Designing a minibinder against a CinA C-terminal domain

A tryptophan stood out at this site, on a helix beside an exposed β-strand edge. The target was a CinA C-terminal domain-containing protein from Bacillota.

Target sequence: MNNAEQLVDVLTRKGLTLGSVESFTGGLFAKKITDVSGASKCFVGALVTYSTELKIKLLGIDKDFIEDNGVVSWGVAQQMAIKGKKVLGTDICVSFTGNAGPNVCPGEASVGEVYMGIFYDNKIWAIPLKLDYDREKVREVAVNSVIDALLSIIGK

Starting 68-residue minibinder: QKIKMYEFDLENFDWEKEVEIYRENPKPVIEFLKSLSKKRLRKILKTAPKADPELIKLVKKIVASKRQ

Predicted starting complex, target first:
């Protein structure tokens, strides 16, 4: 069983629901989870908040918080997961913000700088990575890292 | 490569745990504290130990700068 299959199995057995809020991953987490037959037993859905404005409009993340910390940051990843859980109505919400490259804008996060969040049971886990891969591999590693982190947190 | 995770409890602030994380990497603690309401931060300050004046000073600074 691959990691996504294991996660769907564990969440289903425990009766836990999962949602996601994605930026640079573009829906890849949702795709990887829904590749698993029976994913609908635990996976509720995802928001792809690709733009900063959509993070504010759909999630209600404070504009000043984003300006103060940067959109690619520990804090924004946390807020995406916390607010996303409320919007999606799930037990668990995961989040992805980062710069997969190849381009970097002045004053923004470096290529391969990514932050993920997991919100469950009033606890927030923040997962930072600095990855030296191309755009596609950065997105894949980020998604797999969150799946593996969830399996570690939730257990068998 | 191993996944480094930082855990924060939204309901139960643990000064000892937060100080430990802060010493290793202050940035995730700073951004977590900035996400909390002014009311929550004031409550946290009431339980602050004397042992870590830097983190206490940071929380006070964040409270002073927040609108809510």

Every structure and outcome here was predicted by computer, and no binding was measured. At the start, the binder's first strand paired with the target's strand at Ile124 and Ala126, while its second helix lay against the target's Trp74. Each design was made from the best so far, called the parent.

The binder bearing I3G/E31R was predicted to hold the target far less well than the parent. In the N-terminal loop, Ile3 had rested on target Ile127 and Ser145, while Glu31 in the second helix had hydrogen-bonded to the target's backbone at Trp74 and Gly75. The variant could not be placed reliably, but glycine removes the packing side chain, and arginine cannot accept hydrogen bonds as glutamate does.

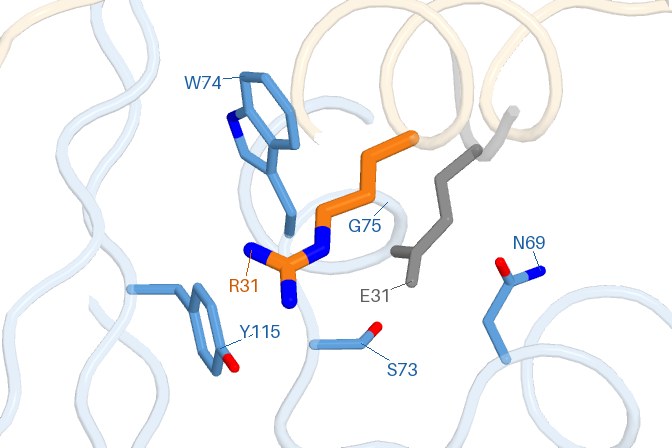
E31R beside target Asn69, Trp74 and Gly75, with the old side chain gray, the new one orange and target residues blue. Here and below, any dashes link polar atoms that lie close in one sampled model; the text counts only contacts that most of the models share.

Next to the parent, the K4F/L10A variant bound far worse in the model, again without a trustworthy placement. Lys4 had only grazed the target, whereas Leu10, in the loop after the strand, had nestled against target Ile82, Phe119 and Asn122. Uncovering that largely hydrophobic patch seemed the likelier cause.

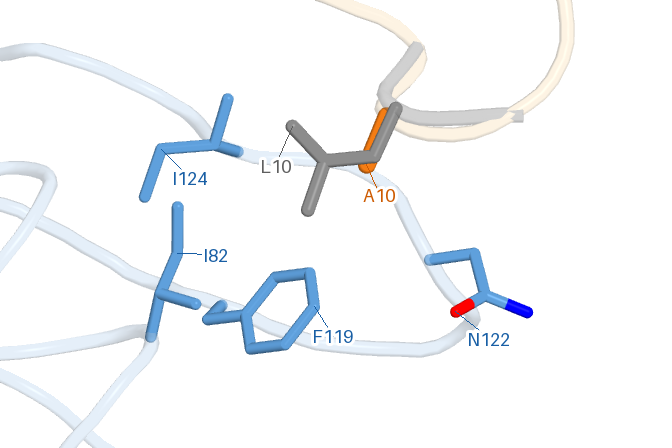
L10A beside target Ile82, Phe119, Asn122 and Ile124.

The model suggested that E31V/R67K left affinity about where it was, so the parent stayed. Val31 still touched target Trp74 but lacked the hydrogen bonds, and near the C-terminus, Lys67 gave up arginine's salt bridge to target Asp64. Apparently neither polar interaction was essential.

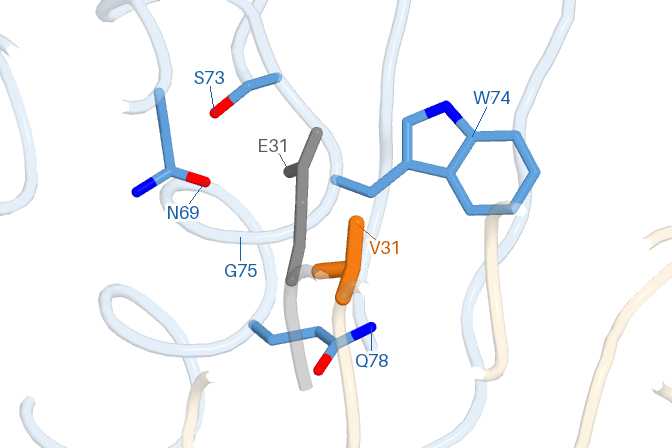
E31V beside target Asn69, Trp74 and Gly75.

With I3L/S35G, predicted binding came out far stronger, and this design became the parent. Leu3 met the same target residues as isoleucine, Ile127 and Ser145. In the second helix, Gly35 only brushed target Phe65 and Gln79, where serine had packed, and Lys27 eased off target Trp74. Leucine may have fitted better, or glycine relieved crowding, but the contacts did not explain the gain.

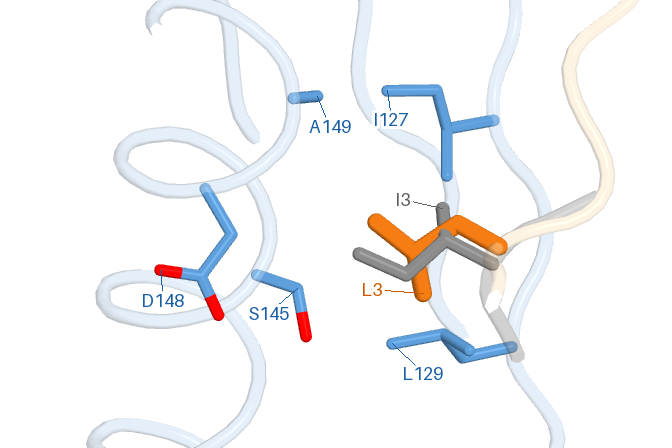
I3L beside target Ile127, Leu129 and Ser145.

What L3K/K34N did to computed binding was weaken it. Lys3 lost leucine's hold on target Ile127 and Ser145. In the second helix, Asn34 stayed against target Phe65 but could not replace lysine's salt bridge to Asp68. Either loss could have contributed.

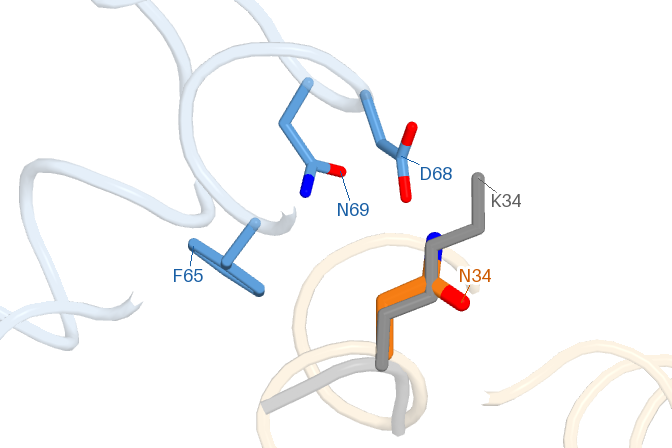
K34N beside target Phe65, Asp68 and Asn69.

The binder carrying L3M/L10K was expected to stick far more weakly than the parent. Met3 kept leucine's contacts and added target Ala149. Lys10 retained the backbone hydrogen bond to target Asn122 but stopped packing against that residue and Ile124. A charge beside the target's nonpolar Ile82 and Phe119 was plausibly costly.

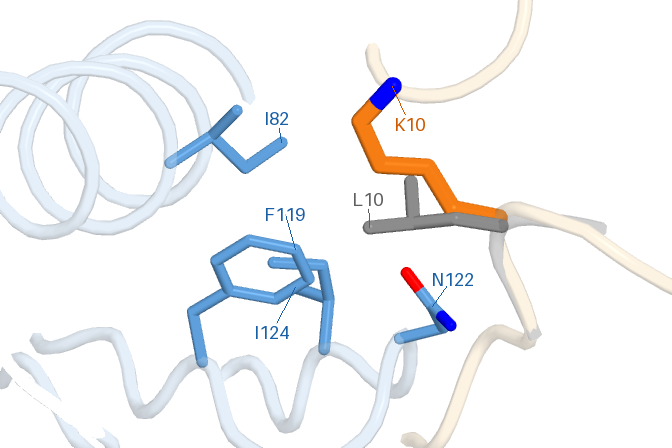
L10K beside target Ile82, Phe119, Asn122 and Ile124.

Compared with the parent, the K4A/E11T/K34V variant was predicted to bind far worse. Position 4 remained peripheral, and loop residue 11 traded packing for a hydrogen bond with target Asn122. Val34 kept target Phe65 but lost the bridge to Asp68, again suggesting that lysine's charge was useful. The binder also lost packing against target Ser145 and Lys123.

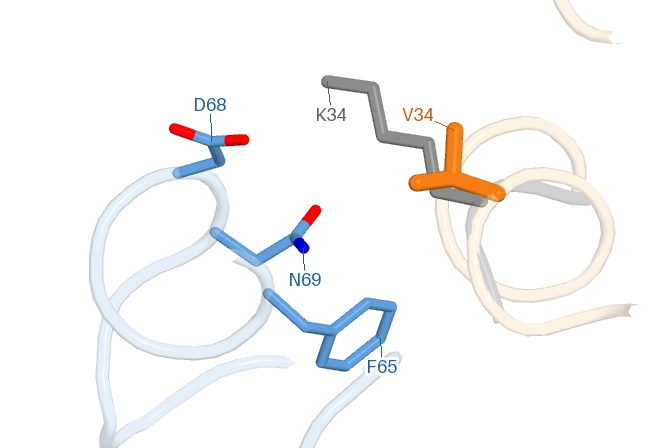
K34V beside target Phe65, Asp68 and Asn69.

The model put affinity higher after L10T/K27Q/S37K, and all three edits were carried forward. Thr10 gave up target Ile82 and Ile124 but kept Phe119 and added a hydrogen bond to the backbone of Asn122. In the second helix, Gln27 settled against target Trp74, which lysine had only skimmed. Loop position 37 made no lasting contact either way, so the other two edits offered the readier explanation.

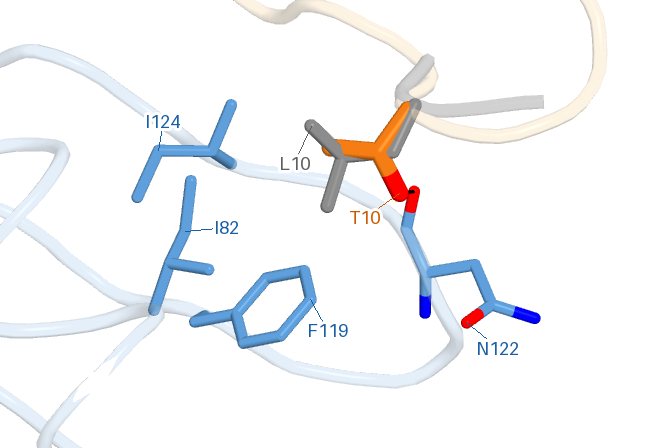
L10T beside target Ile82, Phe119, Asn122 and Ile124.

With E31D/F32M/R67Q, modelled binding came out far weaker than for the new parent. The shorter Asp31 touched target Trp74 without the hydrogen bonds. Its helix neighbour Met32 lost phenylalanine's packing against target Gln78 and Ile124, while position 67 was free before and after. The binder's Tyr6 and Gln27 also came off the tryptophan, suggesting a wider loosening.

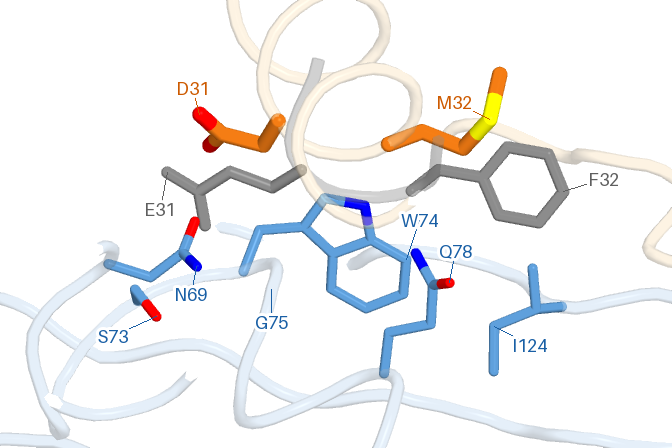
E31D/F32M beside target Trp74, Gly75, Gln78 and Ile124.

The predicted effect of L3S/E7I/E31T was to weaken binding greatly. Ser3 left target Ile127, Leu129 and Ser145 for Pro128. In the strand, Ile7 still lay against target Lys123 and Trp125 but lacked glutamate's salt bridge to the former and hydrogen bond to the latter. Thr31 lost its hydrogen bonds too, although the earlier tolerance of valine there pointed toward the other edits.

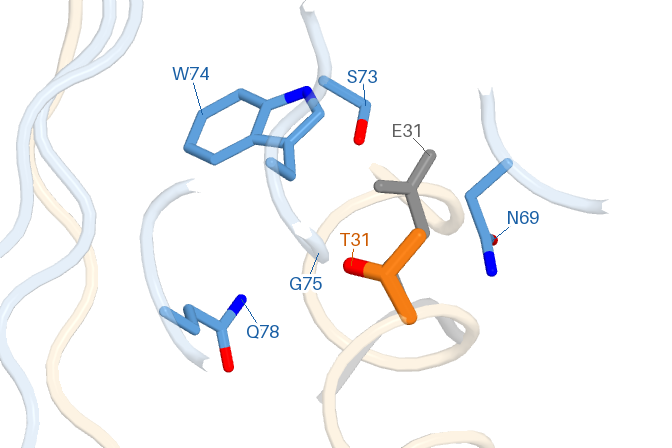
E31T beside target Asn69, Trp74 and Gly75.

The binder bearing R23K/N25E was predicted to stick better than the parent, and replaced it. Position 23, in the first helix, had no persistent target contact with either side chain. In the following loop, Glu25 leaned on target Trp74, which asparagine had scarcely reached, so the extra length may have helped. Elsewhere, target Ile124 gained contact with the binder's Thr10, and target Gln78 lost it with Phe32.

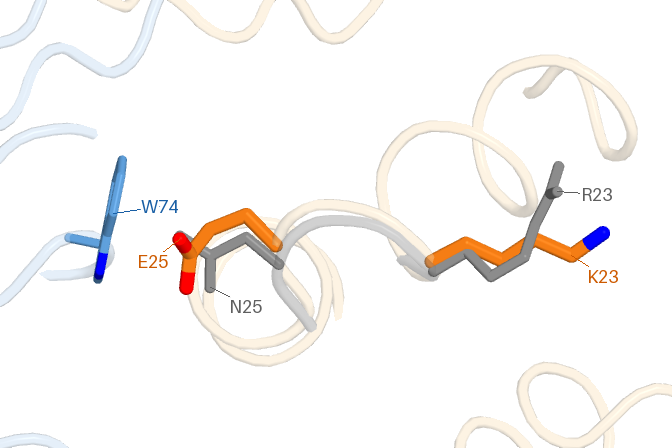
R23K/N25E shown with target Trp74.

Next to this parent, the D9V/E25I/P28F variant bound far worse in the model and had no dependable placement. Asp9 in the strand had been marginal to the interface, but Glu25 and Pro28 had both touched target Trp74, and the proline's backbone had hydrogen-bonded to target Gln78. A bulky phenylalanine in the second helix may have crowded the indole ring.

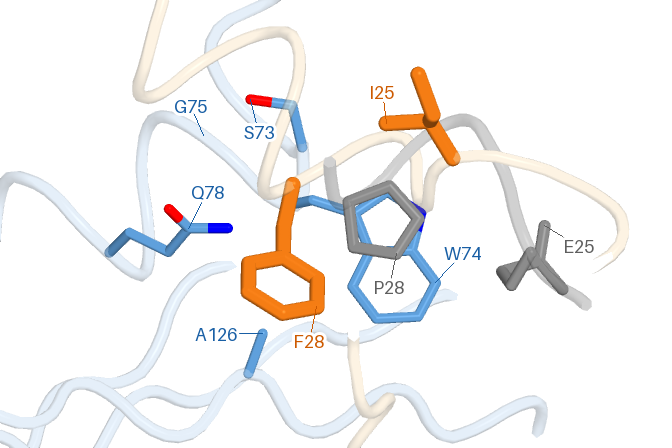
E25I/P28F laid onto the parent's pose, beside target Trp74, Gln78 and Ala126.

The model indicated that E31Q/P49D left affinity essentially unchanged, and the parent was kept. Gln31 preserved the hydrogen bonds to target Trp74 and Gly75 and added one to Ser73, suggesting that a charge was unnecessary here. Loop position 49 stayed out of the interface, while the binder's Gln27 slipped off the tryptophan.

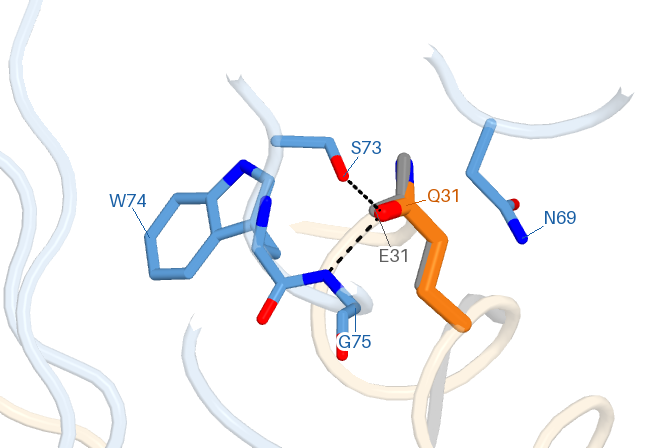
E31Q beside target Asn69, Ser73, Trp74 and Gly75.

With Y6T/E7N/T10M, computed binding came out far weaker. Thr6 preserved strand pairing with target Ala126 but lost tyrosine's contact with Trp74. Asn7 lost the polar links to target Lys123 and Trp125. Met10 reached target Ile82 but gave up Ile124 and threonine's extra hydrogen bond. Backbone pairing apparently could not make up for these side chains.

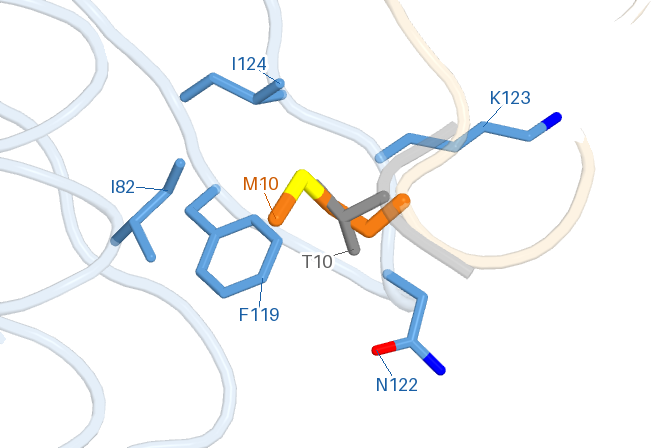
T10M beside target Ile82, Phe119, Asn122 and Ile124.

What K4Y/E7P did to predicted binding was weaken it sharply. Tyr4, like lysine, hardly met the target. Pro7 remained against target Lys123 and Trp125 without the salt bridge or hydrogen bond, and proline generally suits strands poorly. The binder's Lys34 also lost its bridge to target Asp68.

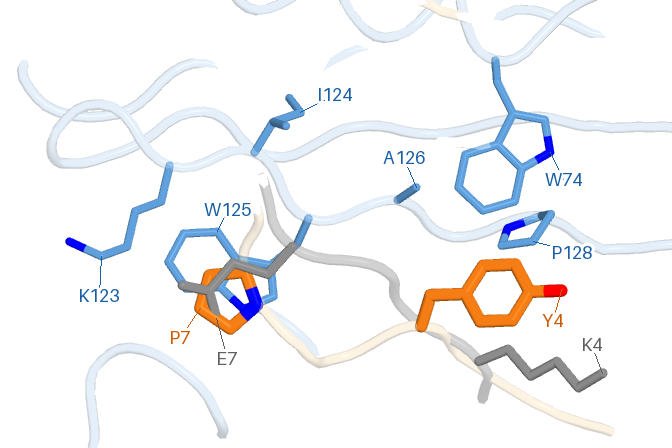
K4Y/E7P beside target Lys123, Trp125, Ala126 and Pro128.

The binder carrying T10V/E25D was expected to hold on far less well than the parent. Val10 matched threonine's shape and packing but had no hydroxyl for the extra bond to target Asn122, and the shorter Asp25 only grazed target Trp74. Links to target Gln78 and Asp68 also disappeared. Either edit could have been responsible.

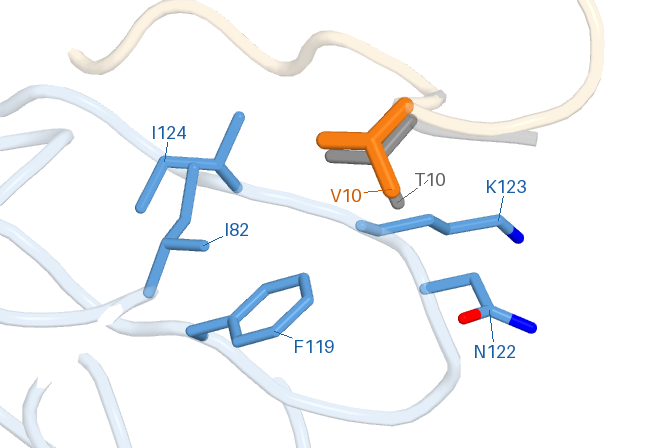
T10V beside target Phe119, Asn122 and Ile124.

The best design overall carried I3L/L10T/R23K/N25E/K27Q/S35G/S37K. It was predicted to bind far better than the start, with a confidently modelled interface.

Final sequence: QKLKMYEFDTENFDWEKEVEIYKEEPQPVIEFLKGLKKKRLRKILKTAPKADPELIKLVKKIVASKRQ

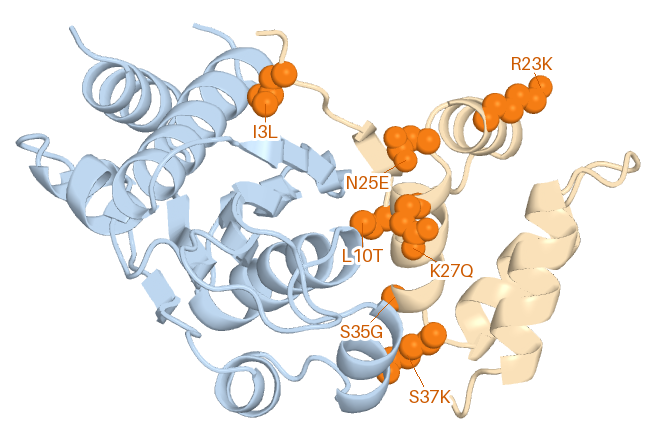
The final complex, with the target pale blue, the binder pale orange and side chains that differ from the start as orange spheres.

Because edits always came in groups, preferences at single positions remained inferences. The predictions favored a binder strand paired with target Ile124 and Ala126, preceded by Leu3 and Met5 on the hydrophobic surface around target Ile127. They favored glutamate at position 7, to engage target Lys123 and Trp125, and threonine at 10, to pack against target Phe119 while hydrogen-bonding to Asn122.

Around target Trp74, they favored an aromatic Tyr6, a compact Pro28 and side chains long enough to reach the ring, such as Glu25 and Gln27. Further along the helix, they favored Phe32 against target Ile124, Lys34 opposite target Asp68 and possibly glycine at 35, while position 31 accepted glutamate, glutamine or valine. The changes to avoid, on these predictions, were tiny or polar residues at 3, loss of the acid at 7, alanine, lysine, methionine or valine at 10, bulk at 28, arginine or aspartate at 31, and loss of the positive charge at 34.